Tuning a minibinder against a redoxin domain protein

A site that mixes greasy helical surface, charged side chains and exposed backbone asks a binder to bury hydrocarbon without stranding polar groups. The redoxin domain-containing protein from Sphingobacteriales posed this problem with a helix rich in leucine and lysine and a set of loops bearing aromatic and polar residues. All structures and binding changes described here came from a computational model, and none was observed experimentally.

Target sequence: MNNYIKNLLKLLLCCSLSTSVLAQDTVSINKEKVTIDASVLMNYVFKDSLDREVRLSDFNGKFLFVDLWYSGCGGCITVNEGLNAVHEKLKDSNIVFFSISVDKNKAMWLASITTNAKPSKMNPWVGRYVPYKGTTVLYTGGTGYNNTFIKQMVPTNVYPKLLMINKNGELINEKPPRPDYEPEVLIEFILSKMKP

Starting binder, 88 residues: DVKSIEAVPTKYYEDGELITVNTMIVNMKNGVLQIMLRLYEDGSPKRLEFYVFKDGEVKAYEYDIKGMSKSEIMKIFSEVLDKVFELL

Computed backbone of the complex, before any changes:
Amino acid sequence: MNNYIKNLLKLLLCCSLSTSVLAQDTVSINKEKVTIDASVLMNYVFKDSLDREVRLSDFNGKFLFVDLWYSGCGGCITVNEGLNAVHEKLKDSNIVFFSISVDKNKAMWLASITTNAKPSKMNPWVGRYVPYKGTTVLYTGGTGYNNTFIKQMVPTNVYPKLLMINKNGELINEKPPRPDYEPEVLIEFILSKMKP
Amino acid sequence: DVKSIEAVPTKYYEDGELITVNTMIVNMKNGVLQIMLRLYEDGSPKRLEFYVFKDGEVKAYEYDIKGMSKSEIMKIFSEVLDKVFELL
């Protein structure tokens, strides 16, 4: 029984080590692009570390900046570092920053965001993604990459995915400037979108 | 004792290069095995990682596989997989 599963995993790895064309099409089964109403997107349920339910619509009347990420995503780490500078600059503005992990495994997510430990050989991503204090820190509640919101907003499976939502719950940007090189560019972009 | 197996492809940018991460998640009775194969944009091997989640703890086994042949990588994979399944 375990040998059967081990052989299946070996087959999957072998296919992944071949040309990327097959792996790209086979594992990206969700080719359908579905555009849904922004009001529906605002009511998807996420969870915090205590598994309390949170919706983006709970924050109506504020601008929302959303970071969709996963544990072990190197680009997500560097973008989060830039977002921490952006958040610090904008901490008194009418904007809420969200960190929403698509990790299916809650323990891996919690390890990534811990403030009390450093990466080690045994835990190489522990404490690698530490959101700025005051960030609304969420995950999909265990649905992970199969979450309908995630499939809608990240159809390419390229992470991190950054979103900006206005005070009326309308998605106003799906590709803001990334802050990992010049956080000031993103700060200026956000402020420009917040003007009446 | 395997409850499910999932294959999840993701990508991220690192220094302007698009890295592919092919993840296999094995849900077991006593824990979770998450395997991540990282590939450079040209498809060449970058990194192979095993994460064992058991009893609220995470243990990692990771290998720099840059420049390794497929057969060398498959050997490492087989040997580590045997050890990890004994833990679960």
């Amino acid at each position: 029984m375990n040998n059967y599963i081990k052989n299946l995993l070996k087959l999957l790895l072998c296919c992944s080590l071949s040309t990327s064309v097959l792996a790209q099409d086979t594992v990206s089964i969700n080719k359908e692009k579905v555009t849904i109403d922004a009001s529906v997107l605002m009511n998807y349920v996420f969870k915090d570390s205590l598994d309390r339910e949170v919706r983006l619509s709970d924050f109506n009347g504020k601008f929302l900046f959303v970071d969709l990420w996963y544990s072990g995503c190197g680009g997500c780490i560097t973008v989060n570092e830039g977002l921490n500078a952006v958040h610090e600059k904008l901490k008194d503005s009418n904007i809420v920053f969200f960190s929403i992990s698509v990790d299916k495994n809650k323990a891996m997510w919690l390890a990534s965001i811990t403030t009390n430990a450093k990466p080690s050989k045994m835990n190489p991503w522990v404490g690698r993604y530490v959101p700025y204090k005051g960030t609304t820190v969420l995950y999909t509640g265990g649905t992970g990459y199969n979450n309908t919101f995630i499939k809608q907003m990240v159809p390419t499976n390229v992470y991190p995915k950054l979103l900006m939502i206005n005070k009326n719950g309308e998605l106003i940007n799906e590709k803001p400037p990334r802050p990992d090189y010049e956080p000031e560019v993103l700060i200026e972009f956000i402020l420009s979108k917040m003007k009446p | 004792d395997v409850k499910s197996i999932e294959a999840v492809p993701t990508k991220y940018y690192e220094d302007g290069e698009l890295i592919t991460v092919n993840t296999m998640i094995v849900n077991m009775k006593n824990g979770v095995l998450q395997i991540m194969l990282r590939l450079y944009e040209d498809g060449s091997p970058k990194r192979l990682e095993f994460y064992v989640f058991k009893d609220g703890e995470v243990k990692a086994y990771e290998y720099d596989i840059k420049g390794m042949s497929k057969s060398e990588i498959m050997k490492i994979f087989s040997e580590v997989l045997d050890k990890v399944f004994e833990l679960l």

The binder's helix and part of its sheet lay against the target's N-terminal helix, while its first strand ran beside target N157 to Y159. Each mutant was built on the best design so far, the incumbent, and compared with it. Replacements came in threes, so explanations of individual effects are inferences.

The first mutant, E6D, A7V and P9K, was predicted to bind more tightly than the start. In the binder's first strand, D6 kept the salt bridge to target K104, V7 grazed target L12, and K9 made a backbone hydrogen bond to target N157. Removing proline frees a backbone NH, which may have helped the strand pair. This mutant became the incumbent.

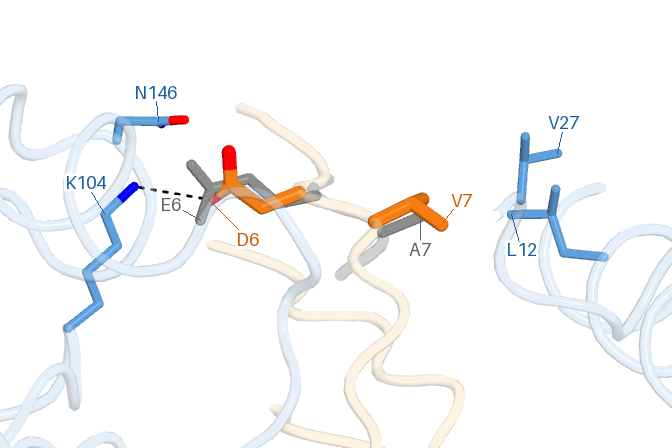
E6D and A7V near target L12, V27, K104 and N146, with old side chains gray, new ones orange and target residues blue. Here and below, any dashes link polar atoms that lie close in one sampled model; the description keeps to bonds found in a majority of the models.

V21I, M36L and F85Q together were predicted to destabilize the complex. Binder F85 had covered target N2, I5, K6 and L9, whereas glutamine reached M1 and hydrogen-bonded to K6. Losing that broad nonpolar cover probably outweighed the new packing of binder I21 on target Y70.

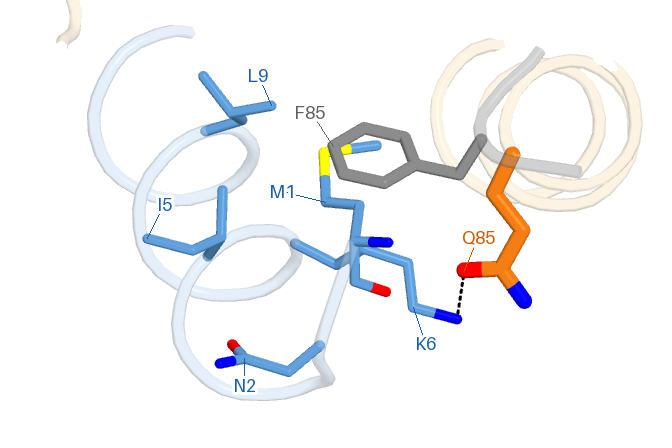
F85Q with target M1, N2, I5, K6 and L9.

With V2T, T20S and E62D, predicted binding was essentially unchanged, and the incumbent stayed. Binder T2 rested on target I5 as valine had, while the shorter S20 and D62 drew back from target Q24 and P124. These contacts seemed to tolerate trimming.

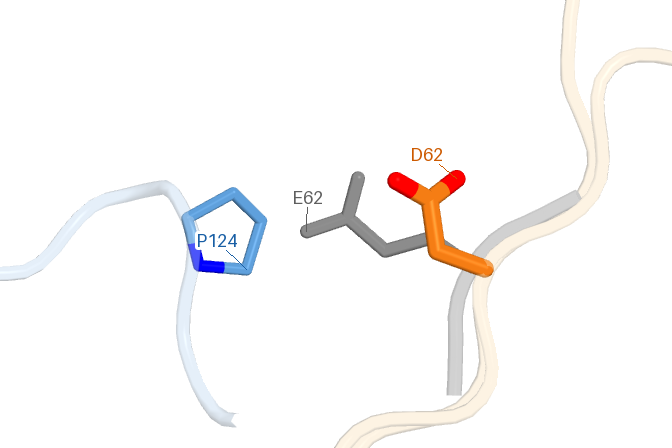
E62D beside target P124.

N22H, M28F and A60P were predicted to stabilize the complex, and all were carried forward in a new incumbent. In the binder's second strand, H22 packed and hydrogen-bonded against target S16, which asparagine had only brushed. F28 made no lasting contact, and P60 gave up alanine's backbone hydrogen bond to target M122. Histidine offered the most visible gain, though it was never tried alone.

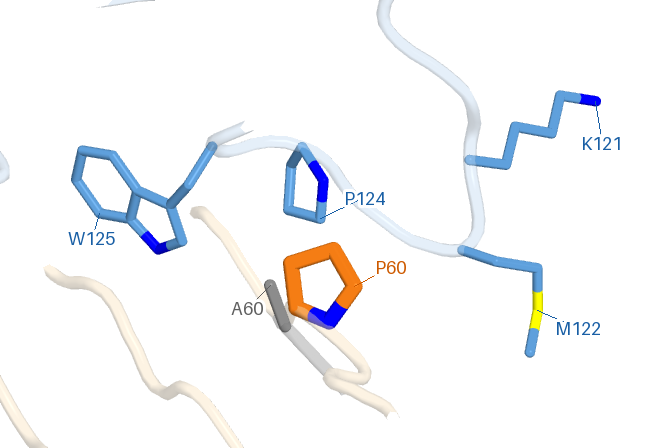
A60P with target K121, M122, P124 and W125.

The mutant carrying K3E, M24N and F85L was predicted to bind more weakly. Binder M24 had spanned target L9, L12 and L13, but the short, polar asparagine reached only L12. Binder L85 retained only target K6, and position 3 stayed clear of the target. Thinner cover of the target helix was the likely cost.

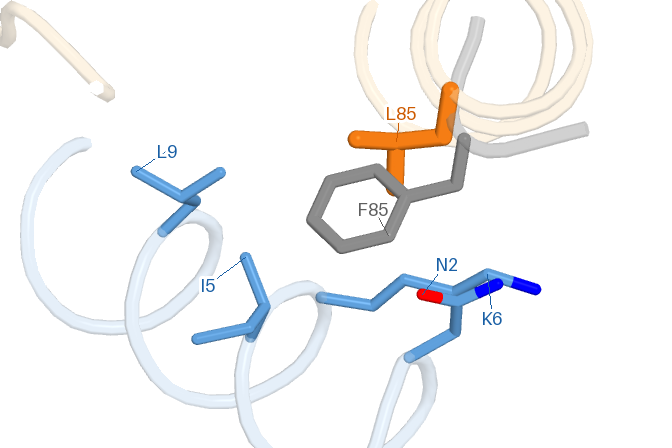
F85L with target N2, I5, K6 and L9.

Weaker binding was also predicted for M36L, L37I and I73L. Binder L37, in the third strand, had touched target L13, S16 and L17, while isoleucine, which branches nearer the backbone, kept only L13. New packing by binder L36 on target G72 and binder L73 on target L13 apparently did not compensate.

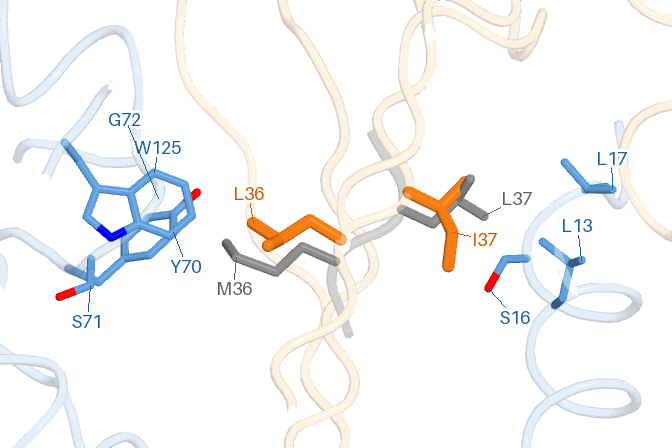
L37I and M36L with target L13, S16, L17, Y70, S71, G72 and W125.

D6K, T10S and M36F were predicted to destabilize the complex greatly. Binder K6 put a positive charge beside target K104, turning a salt bridge into a likely repulsion. Binder S10 still hydrogen-bonded to target Y70 but, lacking threonine's methyl, lost Y145 and Y159. The bulky F36 met target G72 and W125, and the binder shifted position.

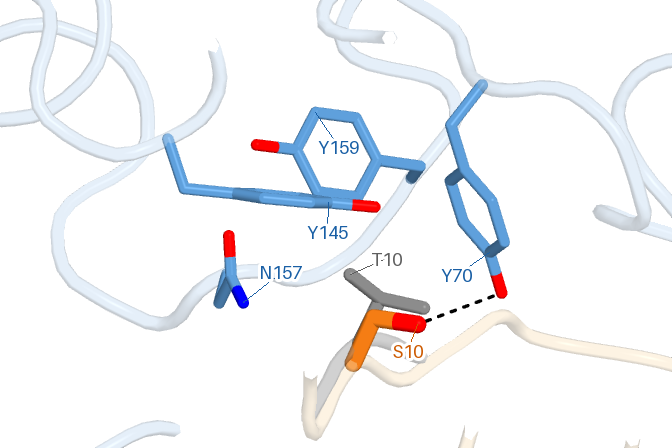
T10S with target Y70, Y145, N157 and Y159.

For I5K, Q34W and F77W, the prediction was much weaker binding. Binder position 5 traded nonpolar contact with target I5 for a lysine against L8. In the binder helix, W77 kept target L9 and L13 but lost K10. Although binder W34 added target W125, the extra charge and bulk may have disturbed the fit along the target helix.

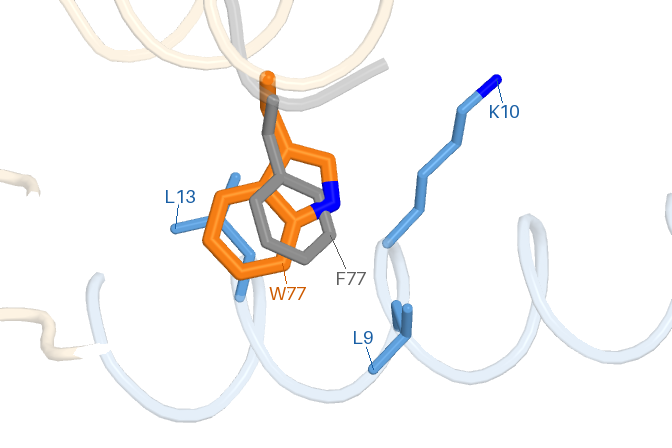
F77W with target L9, K10 and L13.

K11E, G43K and M74R were predicted to bind far more weakly. Binder E11 preserved the backbone bonds to target N157 and Y159 but no longer packed on V158. Binder R74 held target C14 while losing K10 and L13, and its charge may have suited this lysine-bearing helix poorly. Binder K43 merely skimmed target Q24.

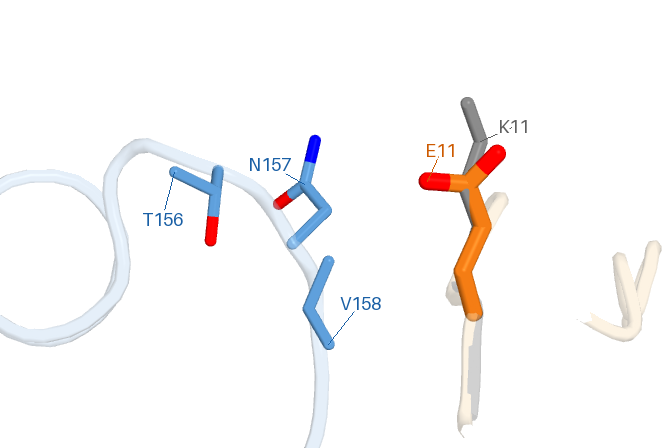
K11E with target T156, N157 and V158.

Combining M24L, R38Y and L39F was predicted to destabilize the complex. Like asparagine, leucine at binder position 24 reached only target L12, suggesting that methionine's length mattered as well as its greasiness. Binder Y38 lost arginine's hydrogen bond to the backbone of target G72, though F39 gained packing on target L17 and S20.

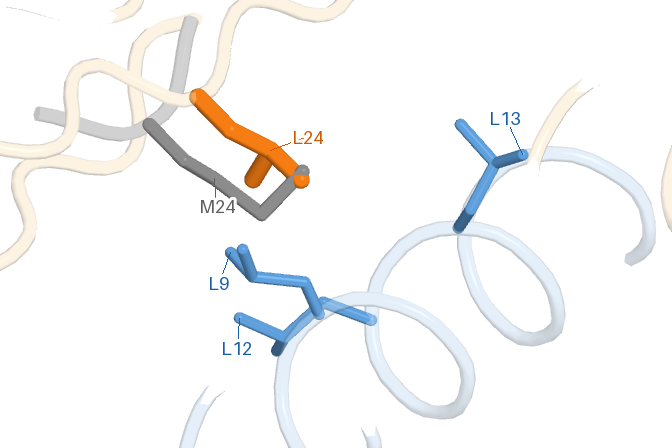
M24L with target L9, L12 and L13.

A large destabilization was predicted for H22F, M74T and F77D. Binder F22 could not hydrogen-bond to target S16, and T74 made only glancing contact with the target helix. Binder D77 kept only target L13, placing a carboxylate against leucine, where shedding its water was probably costly.

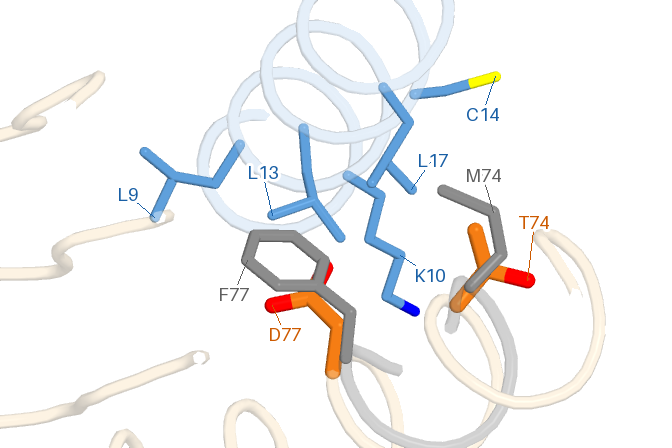
F77D and M74T with target L9, K10, L13, C14 and L17.

The D6E, L37I and F77L mutant was predicted to bind more weakly. Binder E6 maintained the salt bridge to target K104, but I37 again lost target S16, and L77 no longer reached target L9. Side-chain shape appeared to matter even when hydrophobic character was conserved.

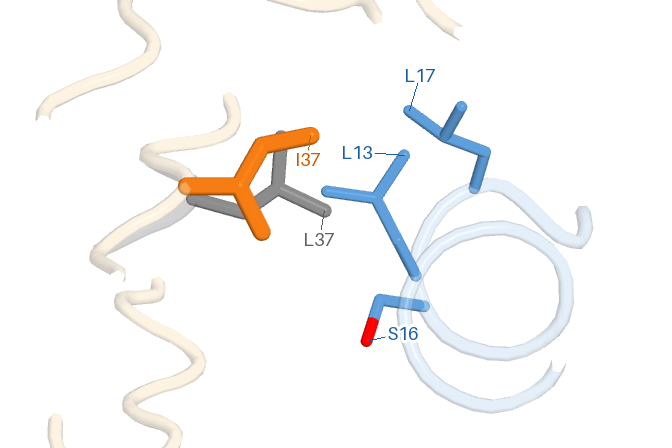
L37I with target L13, S16 and L17.

K11D, I25W and L81W were predicted to destabilize the complex severely. As with glutamate, binder D11 kept its backbone bonds but let go of target V158. Both tryptophans found new partners, W25 at target K104 and Y145 and W81 at target N2 and I5. Meanwhile binder M24 lost target L9, so the large rings may have unsettled existing packing.

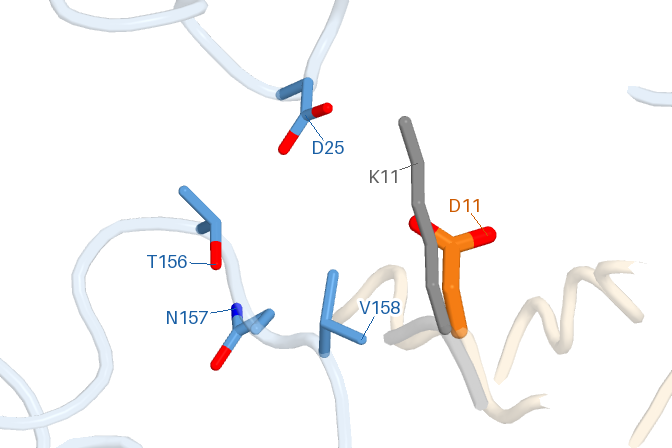
K11D with target D25, T156, N157 and V158.

T10S, Y12F and F77Y gave a complex predicted to be less stable. Binder S10 lost the hydrogen bond to target Y70, and F12 slid from target C73 toward G75. Binder Y77 kept its packing and hydrogen-bonded to the backbone of target L9. The binder moved, however, and its K11 lost the backbone bond to target N157, suggesting looser anchoring of the first strand.

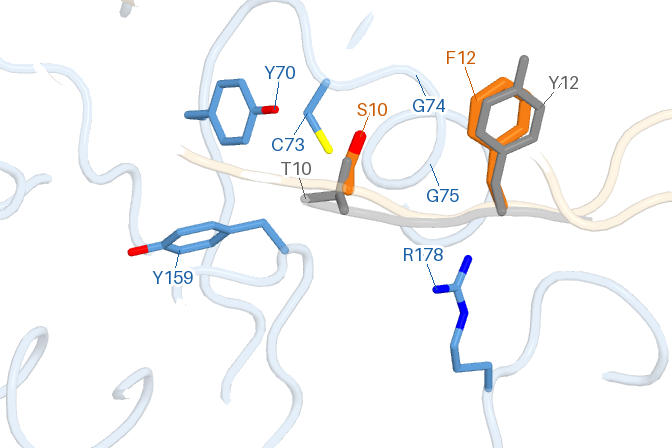
Y12F and T10S with target Y70, C73, G74, G75, Y159 and R178, the old binder overlaid on the new pose.

M36H, R38K and F85L were predicted to bind more weakly. Binder K38 preserved the hydrogen bond to target G72, and H36 touched the target only lightly, as methionine had. The clearest loss was at binder L85, which again kept only target K6, reinforcing the case for a broad ring there.

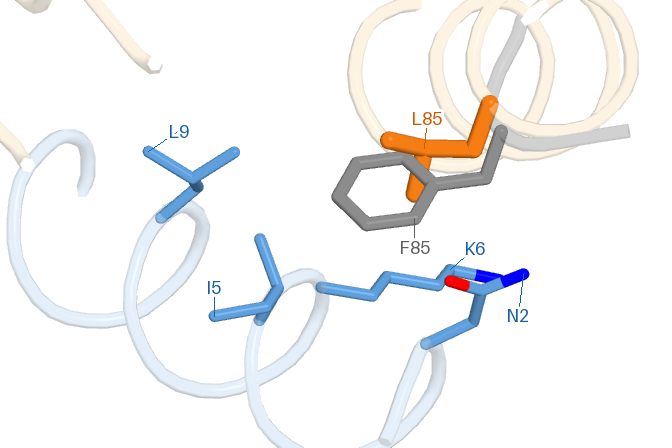
F85L with target N2, I5, K6 and L9.

K11L, D42Y and Y51I left predicted stability about level, so the incumbent stood. Binder Y42 grazed target V21, and I51 kept target W125 while losing M108. Binder L11 retained both the backbone bonds and the packing on target V158. Compared with the acidic replacements, this suggested that lysine had contributed its hydrocarbon stem more than its charge.

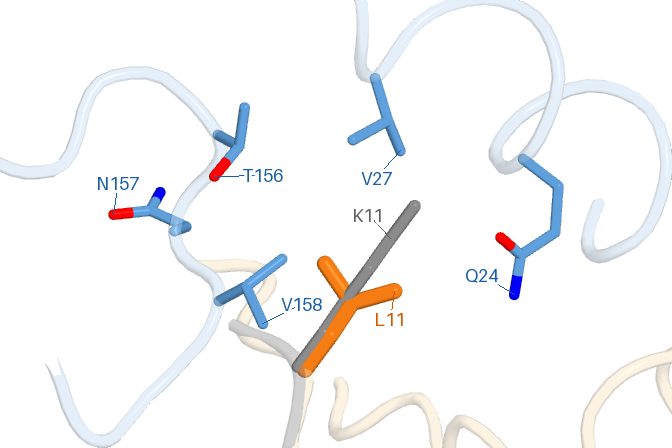
K11L with target Q24, V27, T156, N157 and V158.

The best design overall was the fourth mutant, carrying E6D, A7V, P9K, N22H, M28F and A60P. It was predicted to bind more tightly than the start, with a confidently modelled interface.

Final sequence: DVKSIDVVKTKYYEDGELITVHTMIVNFKNGVLQIMLRLYEDGSPKRLEFYVFKDGEVKPYEYDIKGMSKSEIMKIFSEVLDKVFELL

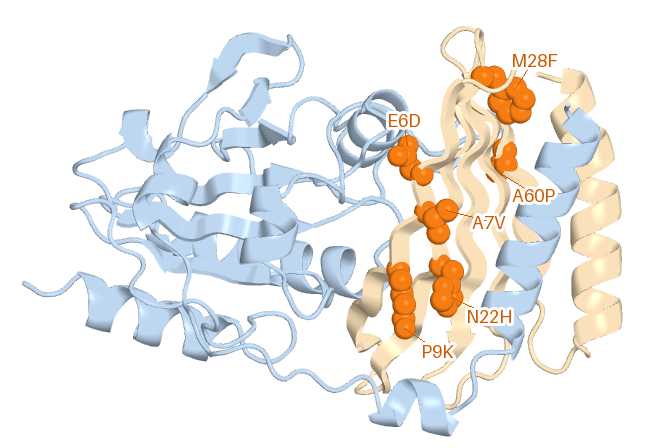
The final complex, with the target pale blue, the binder pale orange and side chains differing from the start as orange spheres.

Against this target, the predictions favored broad, well-fitted nonpolar cover of the N-terminal helix, especially L9 and L13. The binder supplied it with long methionines at 24 and 74, leucines at 37 and 81, and phenylalanines at 77 and 85. Along the binder's first strand, they favored an acid at 6 facing target K104, a free backbone NH at 9, threonine at 10 among the target tyrosines, and lysine or leucine at 11 against target V158. Binder H22 and R38 provided hydrogen bonds to target S16 and G72.

The predictions disfavored mutants with a positive charge at binder position 6, an acid at 11, or shorter, charged or oversized side chains against the target helix. These preferences came from combined replacements, but they repeatedly suggested that new contacts seldom repaid the loss of well-matched packing.